# A nanobody against a Chloroflexota methyltransferase

The nanobody covered a surface of helices and adjoining loops on a methyltransferase from Chloroflexota, where exposed hydrophobic side chains lay among polar groups and charges of both signs. All structures and binding outcomes described here were computed, and none was measured.

Target sequence: MARFTSPPNRDEFNRLVWDIVRQVPPGKVTTYGFIASLIPPPSGVDAGDYRAWGARWVGSAMAACPPDVPWQRVVSSQGMISLRPGSGGRRQRELLEAEGVQFDYRERIDLGRYAWDGAGEDRMKAPPQTEGEKQDG

Starting nanobody: EVQLLESGGGLVQPGGSLRLSCAASGRTSGIFAMAWFRQAPGKERELVSEINFRGGTIYADSVKGRFTISRDNSKNTLYLQMNSLKPEDTAVYYCNARAIGDYDELEYWGQGTLVTVSS

Predicted starting complex, target first:
């Protein structure tokens, strides 16, 4: 399936990926599959094929990300980063640890504790918490 | 864990409508996307539609304009409104959920509900 090795409009897809990753706060992580689930299939891509390939395309977008994108916060569905010697994994671990993310003895991140829930942007639209205690009484 | 229970399948004439439901129960926190898949006899299972936790939807080309996916978060229930049904829509329809679990991303499946579109 050659048309699915990269998205038809790579620049647009990558921009959407990077915008999502910028929303991940320090001390939280997300996964390639989670990001893919938030992006609609590019025009002309079958939804089922996108469901199967989208995470890989997100990975490619992360390999090309601008310096302002917190790339370190994107990890595998197993809470893992690349451990291949000479990869960016050592740097990624250092950055995540500096943000307070802990790795277990298997080099895994506890997604139950550290996964971003995706609510940050929606939370910013909520009314300010200036409605503290009711003082009428 | 998460349990998914589909309902609403049945026999319907071409051009008719059905509404499928999928009730999610158990540890439903962390679900970030839900979907309908279908499998016709002798065919591979295929995605019909998916809805993410922000309400974004996608549809297979074969069902666009005829099917509508929706979700009621207060009831943890996923729906598929199927209109203008055709014989080729005959399949077992499966509910699917993707969730962030304790350590891993997890995927859950229902047992399926049969939809038959026949004269």
């Amino acid at each position: 399936m050659a048309r699915f090795t990269s998205p038809p409009n790579r620049d647009e897809f990558n921009r959407l990926v990077w915008d999502i990753v910028r929303q991940v706060p320090p001390g939280k992580v997300t996964t390639y599959g989670f990001i893919a689930s938030l992006i609609p299939p590019p025009s002309g891509v079958d939804a089922g094929d996108y469901r199967a390939w989208g995470a890989r395309w997100v990975g490619s977008a992360m390999a090309a990300c601008p310096p302002d994108v917190p790339w370190q916060r994107v990890v595998s569905s197993q809470g893992m980063i690349s451990l291949r010697p000479g990869s960016g994994g050592r740097r990624q671990r250092e950055l995540l640890e500096a943000e307070g993310v802990q790795f277990d003895y298997r080099e895994r991140i506890d997604l139950g504790r550290y996964a971003w829930d995706g609510a940050g942007e929606d939370r910013m639209k909520a009314p300010p918490q200036t409605e503290g205690e009711k003082q009428d009484g | 864990e998460v349990q998914l229970l589909e309902s609403g399948g049945g026999l319907v004439q071409p051009g008719g409508s059905l509404r499928l439901s999928c009730a999610a129960s158990g540890r439903t926190s962390g679900i970030f996307a839900m979907a309908w898949f279908r499998q016709a006899p002798g065919k591979e299972r295929e995605l019909v539609s998916e809805i993410n936790f922000r309400g974004g939807t996608i549809y297979a080309d074969s069902v666009k304009g005829r099917f509508t996916i929706s979700r009621d978060n207060s009831k943890n229930t996923l729906y598929l409104q199927m209109n203008s049904l055709k014989p080729e829509d005959t399949a077992v329809y499966y509910c699917n959920a993707r969730a962030i679990g304790d350590y891993d991303e997890l995927e859950y499946w229902g047992q399926g509900t049969l939809v038959t579109v026949s004269s």

Numbering runs sequentially along each chain and follows no antibody scheme. At the start, the binder's CDR1 and CDR2 loops lay over the target helix bearing Phe34, Ser37 and Leu38. CDR3 reached target Thr31, Ser77 and the stretch from Arg108 to Gly112. Target Arg51 sat among binder Phe37, Glu50, Asn96, Arg98 and Glu107. Each trial made one substitution in the reference, meaning the best design up to that point.

## CDR3 beside target Thr31 and Ser77

In trial 1, Glu105Asp left predicted affinity far below that of the starting reference. The binder's glutamate had hydrogen-bonded to target Thr31 and rested against target Ser77, with which it also shared a backbone hydrogen bond. Aspartate kept the charge but was one methylene shorter, and may have fallen short of Thr31. The complex could not be placed reliably, so its new contacts were unknown.

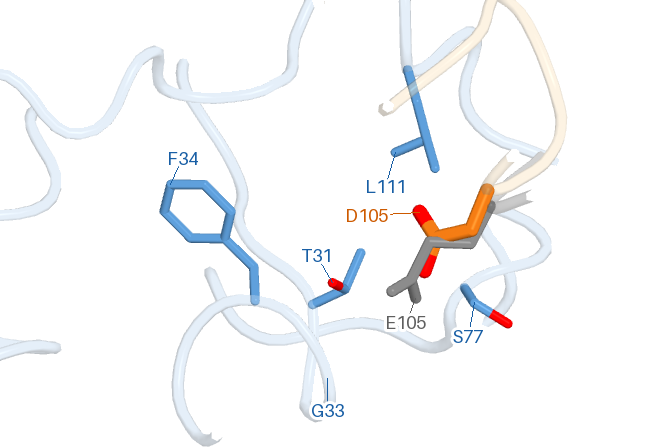
Glu105Asp is shown with the old side chain in gray, the new one in orange, and target residues including Thr31 and Ser77 in blue. These views use one predicted model apiece and draw its polar contacts as dashes; a bond that most other predictions lack is treated as absent in the text.

With Glu105Thr in place in trial 2, the binder was predicted to bind much worse. Threonine preserved both the backbone bond and the packing with target Ser77, but the hydrogen bond to target Thr31 was lost and the binder moved on the surface. A hydroxyl close to the backbone was apparently no replacement for a carboxylate on a longer arm.

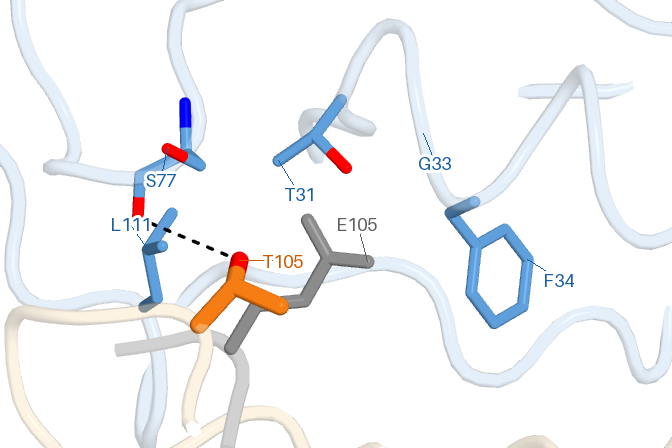
Glu105Thr is shown beside target Thr31, Phe34 and Ser77.

Following Glu105Leu in trial 3, modelled binding was far weaker, and Glu105 stayed in the reference. Leucine offered bulk but no side-chain group able to reproduce the hydrogen bond to target Thr31. That explanation rested on chemistry alone, since no dependable binding arrangement emerged.

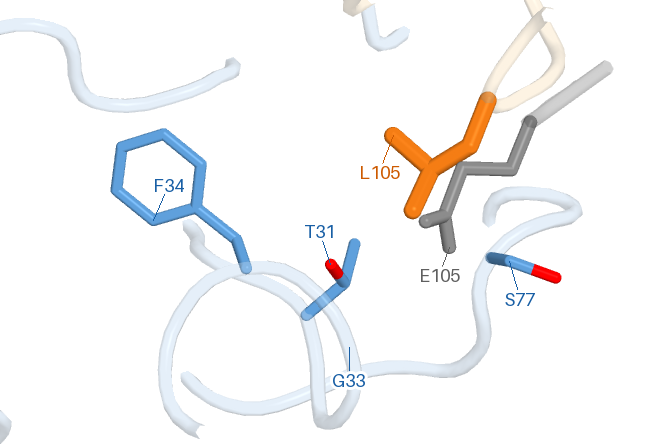
Glu105Leu appears with target Thr31, Gly33, Phe34 and Ser77.

## CDR1 and CDR2 around the target helices

Trial 4, Phe53Val in CDR2, improved predicted affinity and gave a new reference. The phenylalanine ring had lain against target Phe34, Leu38 and Gly118, whereas valine only grazed target Phe34, Leu38 and Asp117. Elsewhere, binder Leu47 gained contact with target Arg51, binder Ile58 left target Ala47, and binder Asp61 was no longer close to the like charge of target Asp46. Reduced local packing did not explain the gain, though the smaller residue may have let the rest of the interface settle more comfortably.

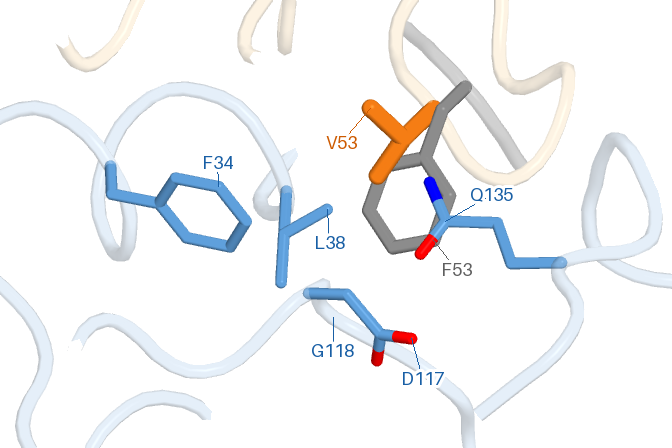
Phe53Val is shown near target Phe34, Leu38, Asp117 and Gly118.

With Arg27Asn in trial 5, the binder was expected to bind about as well as the reference, which was kept. This CDR1 arginine had only brushed target Gly112, and asparagine found no consistent partner. The position seemed too peripheral for its charge or length to matter much.

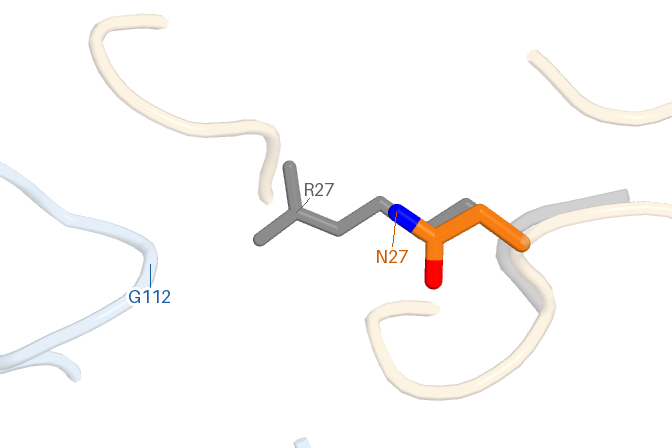
Arg27Asn is shown with target Gly112.

After Phe32Ile in trial 6, computed binding was much weaker, and the substitution was dropped. In CDR1, phenylalanine had covered both target Phe34 and Ser37, while isoleucine reached only Phe34. Binder Val53 also came against Phe34, without making up the loss. The broad, flat ring probably fitted this helix face better than a branched aliphatic group could.

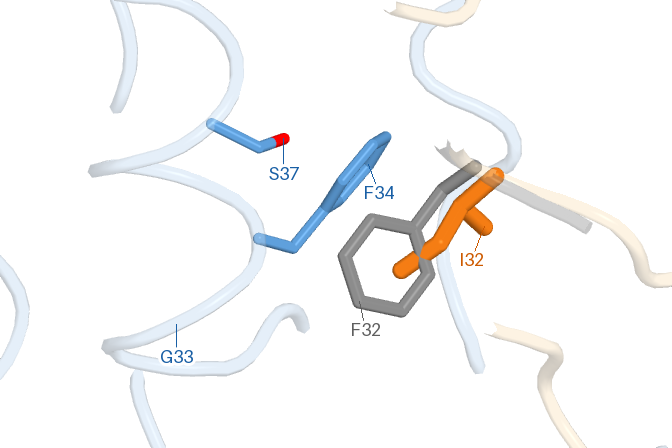
Phe32Ile appears beside target Gly33, Phe34 and Ser37.

In trial 7, Ile58Ser in CDR2 raised predicted affinity and joined Val53 in the reference. Serine sat against target Pro41, as isoleucine had. Binder Asp61 gained a backbone hydrogen bond to target Asp46, although their negative charges drew close again. Binder Leu47 lost its contact with target Arg51, and binder Asp102 no longer lay near the like charge of target Asp110. The benefit may therefore have come from adjustments away from the substituted residue.

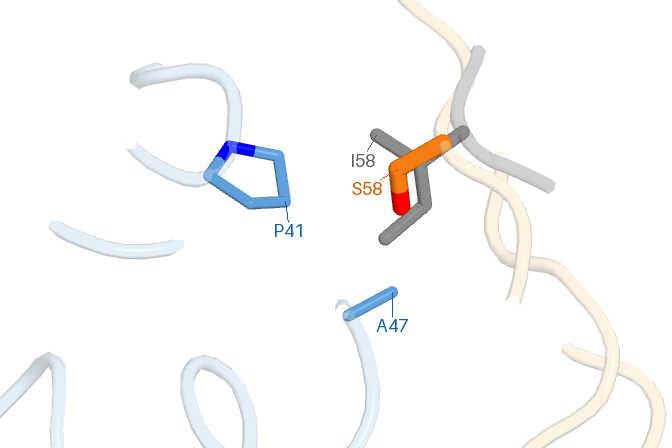
Ile58Ser is shown with target Pro41 and Ala47.

## The charged target loop and the Ser37–Arg51 surface

With Tyr103Trp in CDR3, the binder of trial 8 was predicted to bind much as before, so tyrosine stayed. Tyr103 had lain along target Arg108, Ile109 and Asp110 and made a backbone hydrogen bond to Arg108. Tryptophan instead leaned on target Asp104 and Asp110. The binder's own Asp104 gained contact with target Gln78, while binder Asp102 lost a backbone bond to target Leu111. The larger ring appeared to trade one set of contacts for another of similar worth.

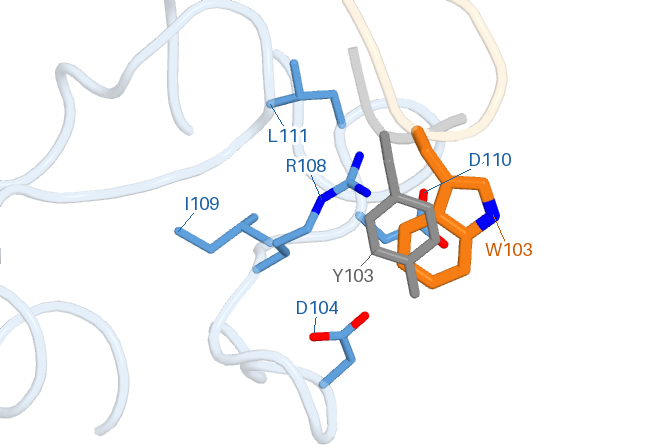
Tyr103Trp is shown among target Asp104, Arg108, Ile109 and Asp110.

Following Ala33Val in trial 9, modelled binding was about as strong as before, and the reference did not change. Alanine in CDR1 had made only glancing contact with target Ser37, and valine added an equally light touch on target Arg51. Binder Leu47 regained contact with Arg51, but binder Asn52 left target Leu38 and binder Tyr103 lost its bond to target Arg108. There seemed to be room for the extra methyl groups, but little to gain from them.

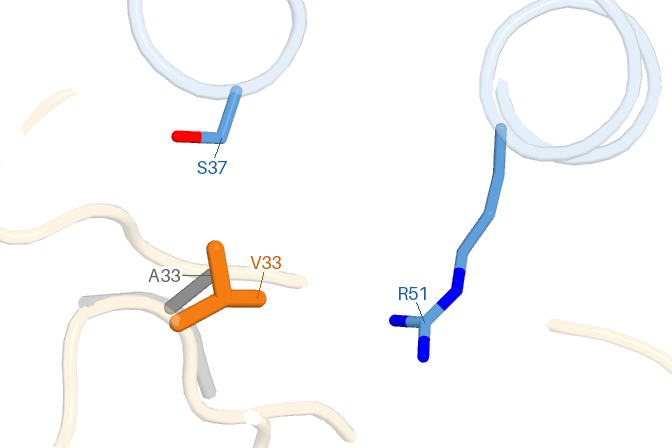
Ala33Val appears with target Ser37 and Arg51.

## Contacts around target Leu38, Arg51 and Thr31

Trial 10, Arg54Ser, sharply reduced predicted affinity and was not carried forward. The CDR2 arginine had lain against target Leu38 while hydrogen-bonding to target Gln23 and the backbone of target Gly118. Serine made none of these contacts and merely skimmed target Arg123, with the binder in an altered position. Arginine's long stem and multiple hydrogen-bond donors probably tied these separate target segments to CDR2.

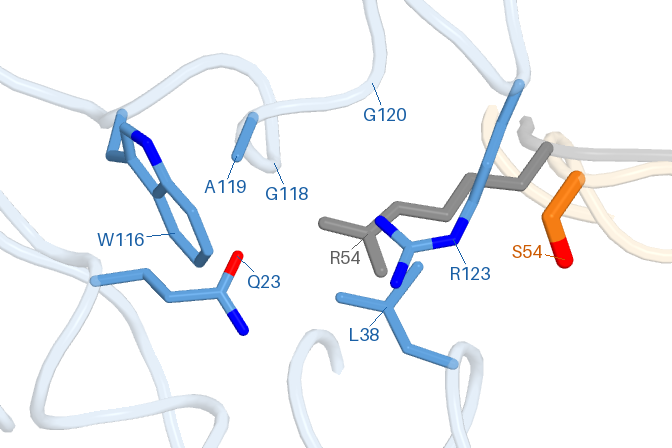
Arg54Ser is shown with target Gln23, Leu38, Gly118 and Arg123.

With Ala35Pro at the end of CDR1 in trial 11, the binder was expected to bind far worse, and alanine was retained. Both residues scarcely reached target Arg51. Binder Leu47 gained contact with that arginine, and binder Asp102 approached the like charge of target Asp110, but these changes hardly explained so large a loss. Proline lacks a backbone NH and restricts backbone geometry, so it may have disturbed the strand supporting the loop.

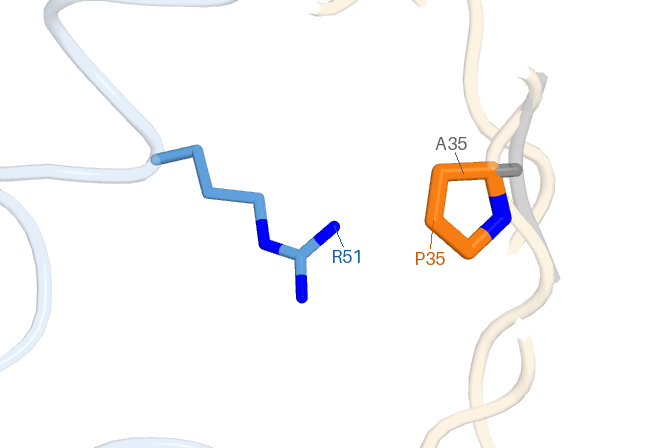
Ala35Pro is shown near target Arg51.

After Glu105Ser in CDR3 in trial 12, computed binding was weaker, and the reference kept glutamate. Serine held the backbone bond with target Ser77 but gave up the hydrogen bond to target Thr31 and the packing against both residues. Binder Asp61 also lost its backbone bond to target Asp46. Taken with aspartate, threonine and leucine, this suggested that the site needed glutamate's reach and polar tip together.

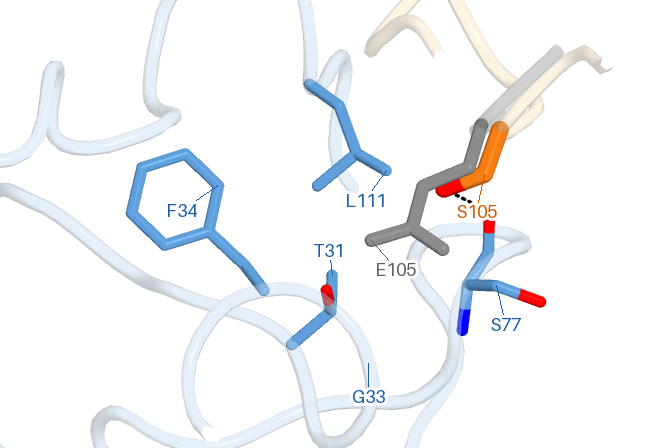
Glu105Ser appears beside target Thr31, Ser77 and Leu111.

In trial 13, Val53Leu left predicted affinity about level with the reference, and valine remained. Leucine settled against target Phe34, which valine had only grazed, while binder Tyr103 lost contact with target Ile109. Given the earlier result with phenylalanine, fuller packing from this CDR2 position seemed to bring no net benefit.

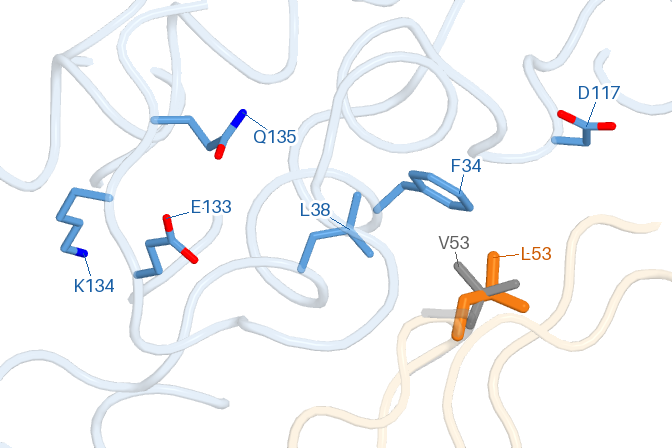
Val53Leu is shown near target Phe34, Leu38 and Asp117.

With Asn52Ala in trial 14, the binder was predicted to bind much more poorly, so asparagine was kept. This CDR2 residue had hydrogen-bonded to the backbone of target Ser37 and rested on target Leu38. Alanine retained only a faint contact with Ser37. The amide likely fastened CDR2 to the helix in a way that a methyl group could not.

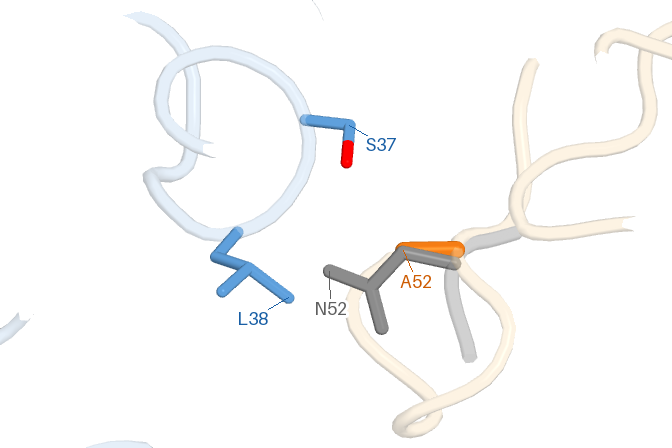
Asn52Ala is shown with target Ser37 and Leu38.

## CDR3 along target Asp104 to Gly112

Following Tyr103Arg in trial 15, modelled binding was stronger, and this design became the reference. Tyrosine's packing along target Arg108, Ile109 and Asp110 gave way to salt bridges with target Asp104 and Asp110. Binder Arg103 also formed a backbone bond with target Leu111, while binder Gly101 and Asp102 lost theirs with target Gly112 and Leu111, respectively. Pairing with the carboxylates apparently outweighed those losses and the nearby positive charge of target Arg108.

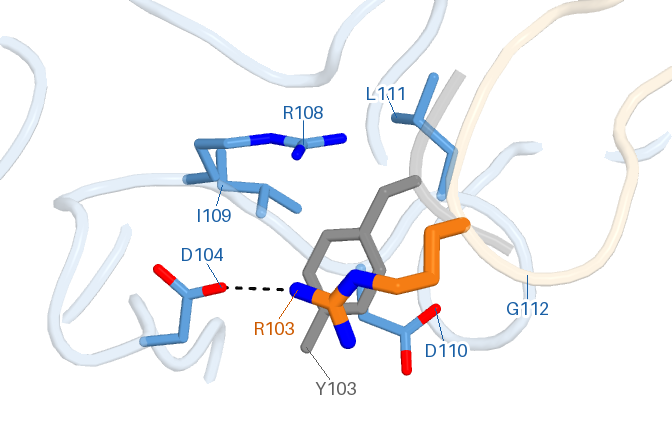
Tyr103Arg is shown among target Asp104, Arg108, Asp110 and Leu111.

Trial 16, Arg103Phe, lowered predicted affinity, and arginine stayed. Phenylalanine restored the ring packing on target Arg108, Ile109 and Asp110, and the backbone bonds of binder Gly101 and Asp102 returned, but the salt bridges were gone. This supported the inference that the loop favored a complementary charge over an aromatic surface.

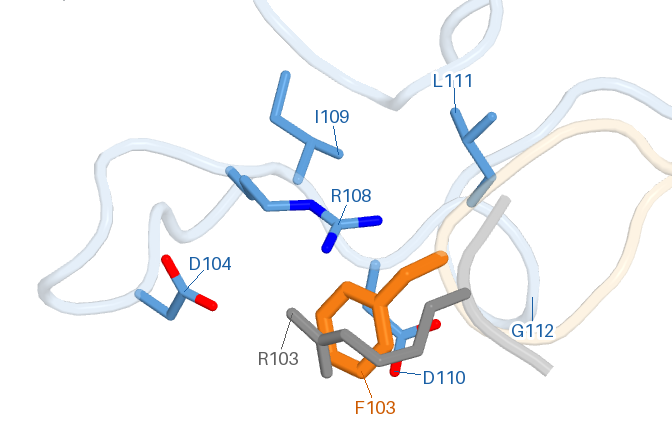
Arg103Phe appears with target Asp104, Arg108, Ile109 and Asp110.

## CDR2 between target Gln23 and Gly118

With Arg54Ile in place in trial 17, the binder was expected to bind far less well, and the reference stood. Isoleucine kept the contact with target Leu38, but the hydrogen bonds to target Gln23 and Gly118 disappeared and the binder changed position. Hydrophobic contact alone seemed insufficient here.

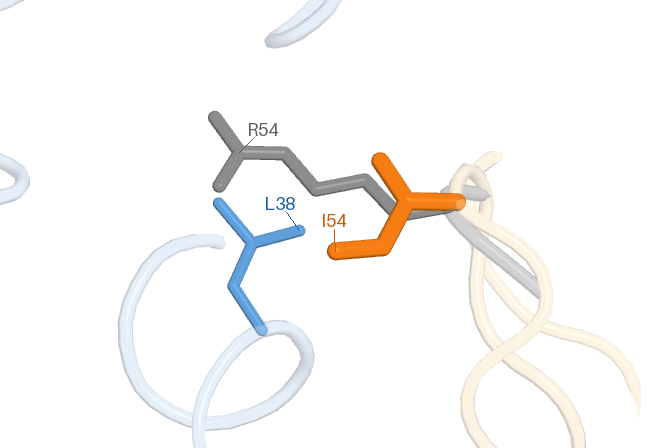
Arg54Ile is shown beside target Leu38, with the old binder laid onto the new pose.

After Arg54Met in trial 18, computed binding was again much weaker, and arginine was retained. Methionine lay against target Arg123 in place of the contacts with target Gln23, Leu38 and Gly118. Since a long, flexible side chain also fared badly, arginine's guanidinium group was the likeliest feature missing from serine, isoleucine and methionine alike.

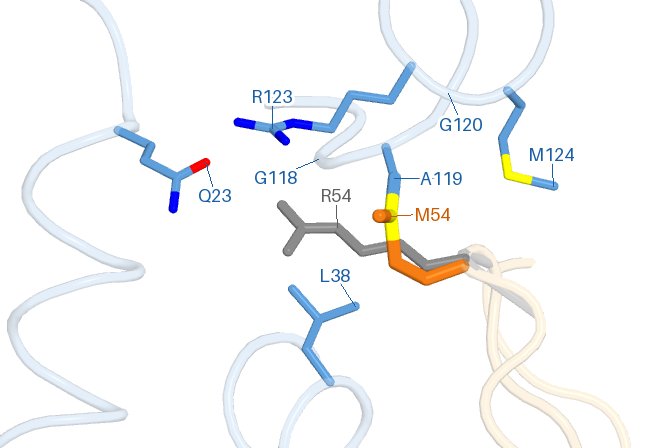
Arg54Met is shown with target Gln23, Leu38, Gly118 and Arg123.

## The whole interface

The best design came from trial 15 and carried Phe53Val, Ile58Ser and Tyr103Arg. It was predicted to bind far better than the starting nanobody, and its interface was modelled with confidence.

Final nanobody: EVQLLESGGGLVQPGGSLRLSCAASGRTSGIFAMAWFRQAPGKERELVSEINVRGGTSYADSVKGRFTISRDNSKNTLYLQMNSLKPEDTAVYYCNARAIGDRDELEYWGQGTLVTVSS

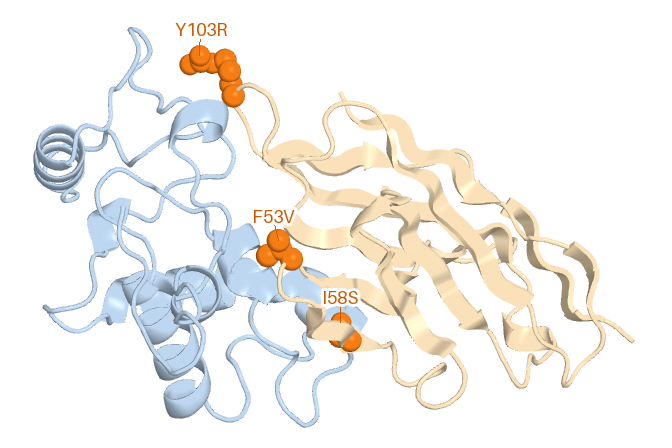
The final complex is shown with the target in pale blue, the binder in pale orange, and the side chains changed by Phe53Val, Ile58Ser and Tyr103Arg as orange spheres.

The predictions favored an interface carried by binder positions 32, 52, 54 and 105. These called for an aromatic ring at 32 over target Phe34 and Ser37, an amide at 52 for the Ser37 backbone, arginine at 54 to span target Gln23 and Gly118, and glutamate at 105 to reach target Thr31. Position 103 did best with a positive side chain facing target Asp104 and Asp110. Valine or leucine suited position 53, and serine was preferred to isoleucine at 58. Binder Glu50 and Glu107 formed salt bridges with target Arg51 in both the starting and final designs, but their contribution was never tested.

The substitutions tried at binder positions 27 and 33 made little predicted difference. The predictions argued against proline at 35, against replacing the ring at 32 with a branched side chain, and against shorter or purely hydrophobic side chains at 52, 54 and 105.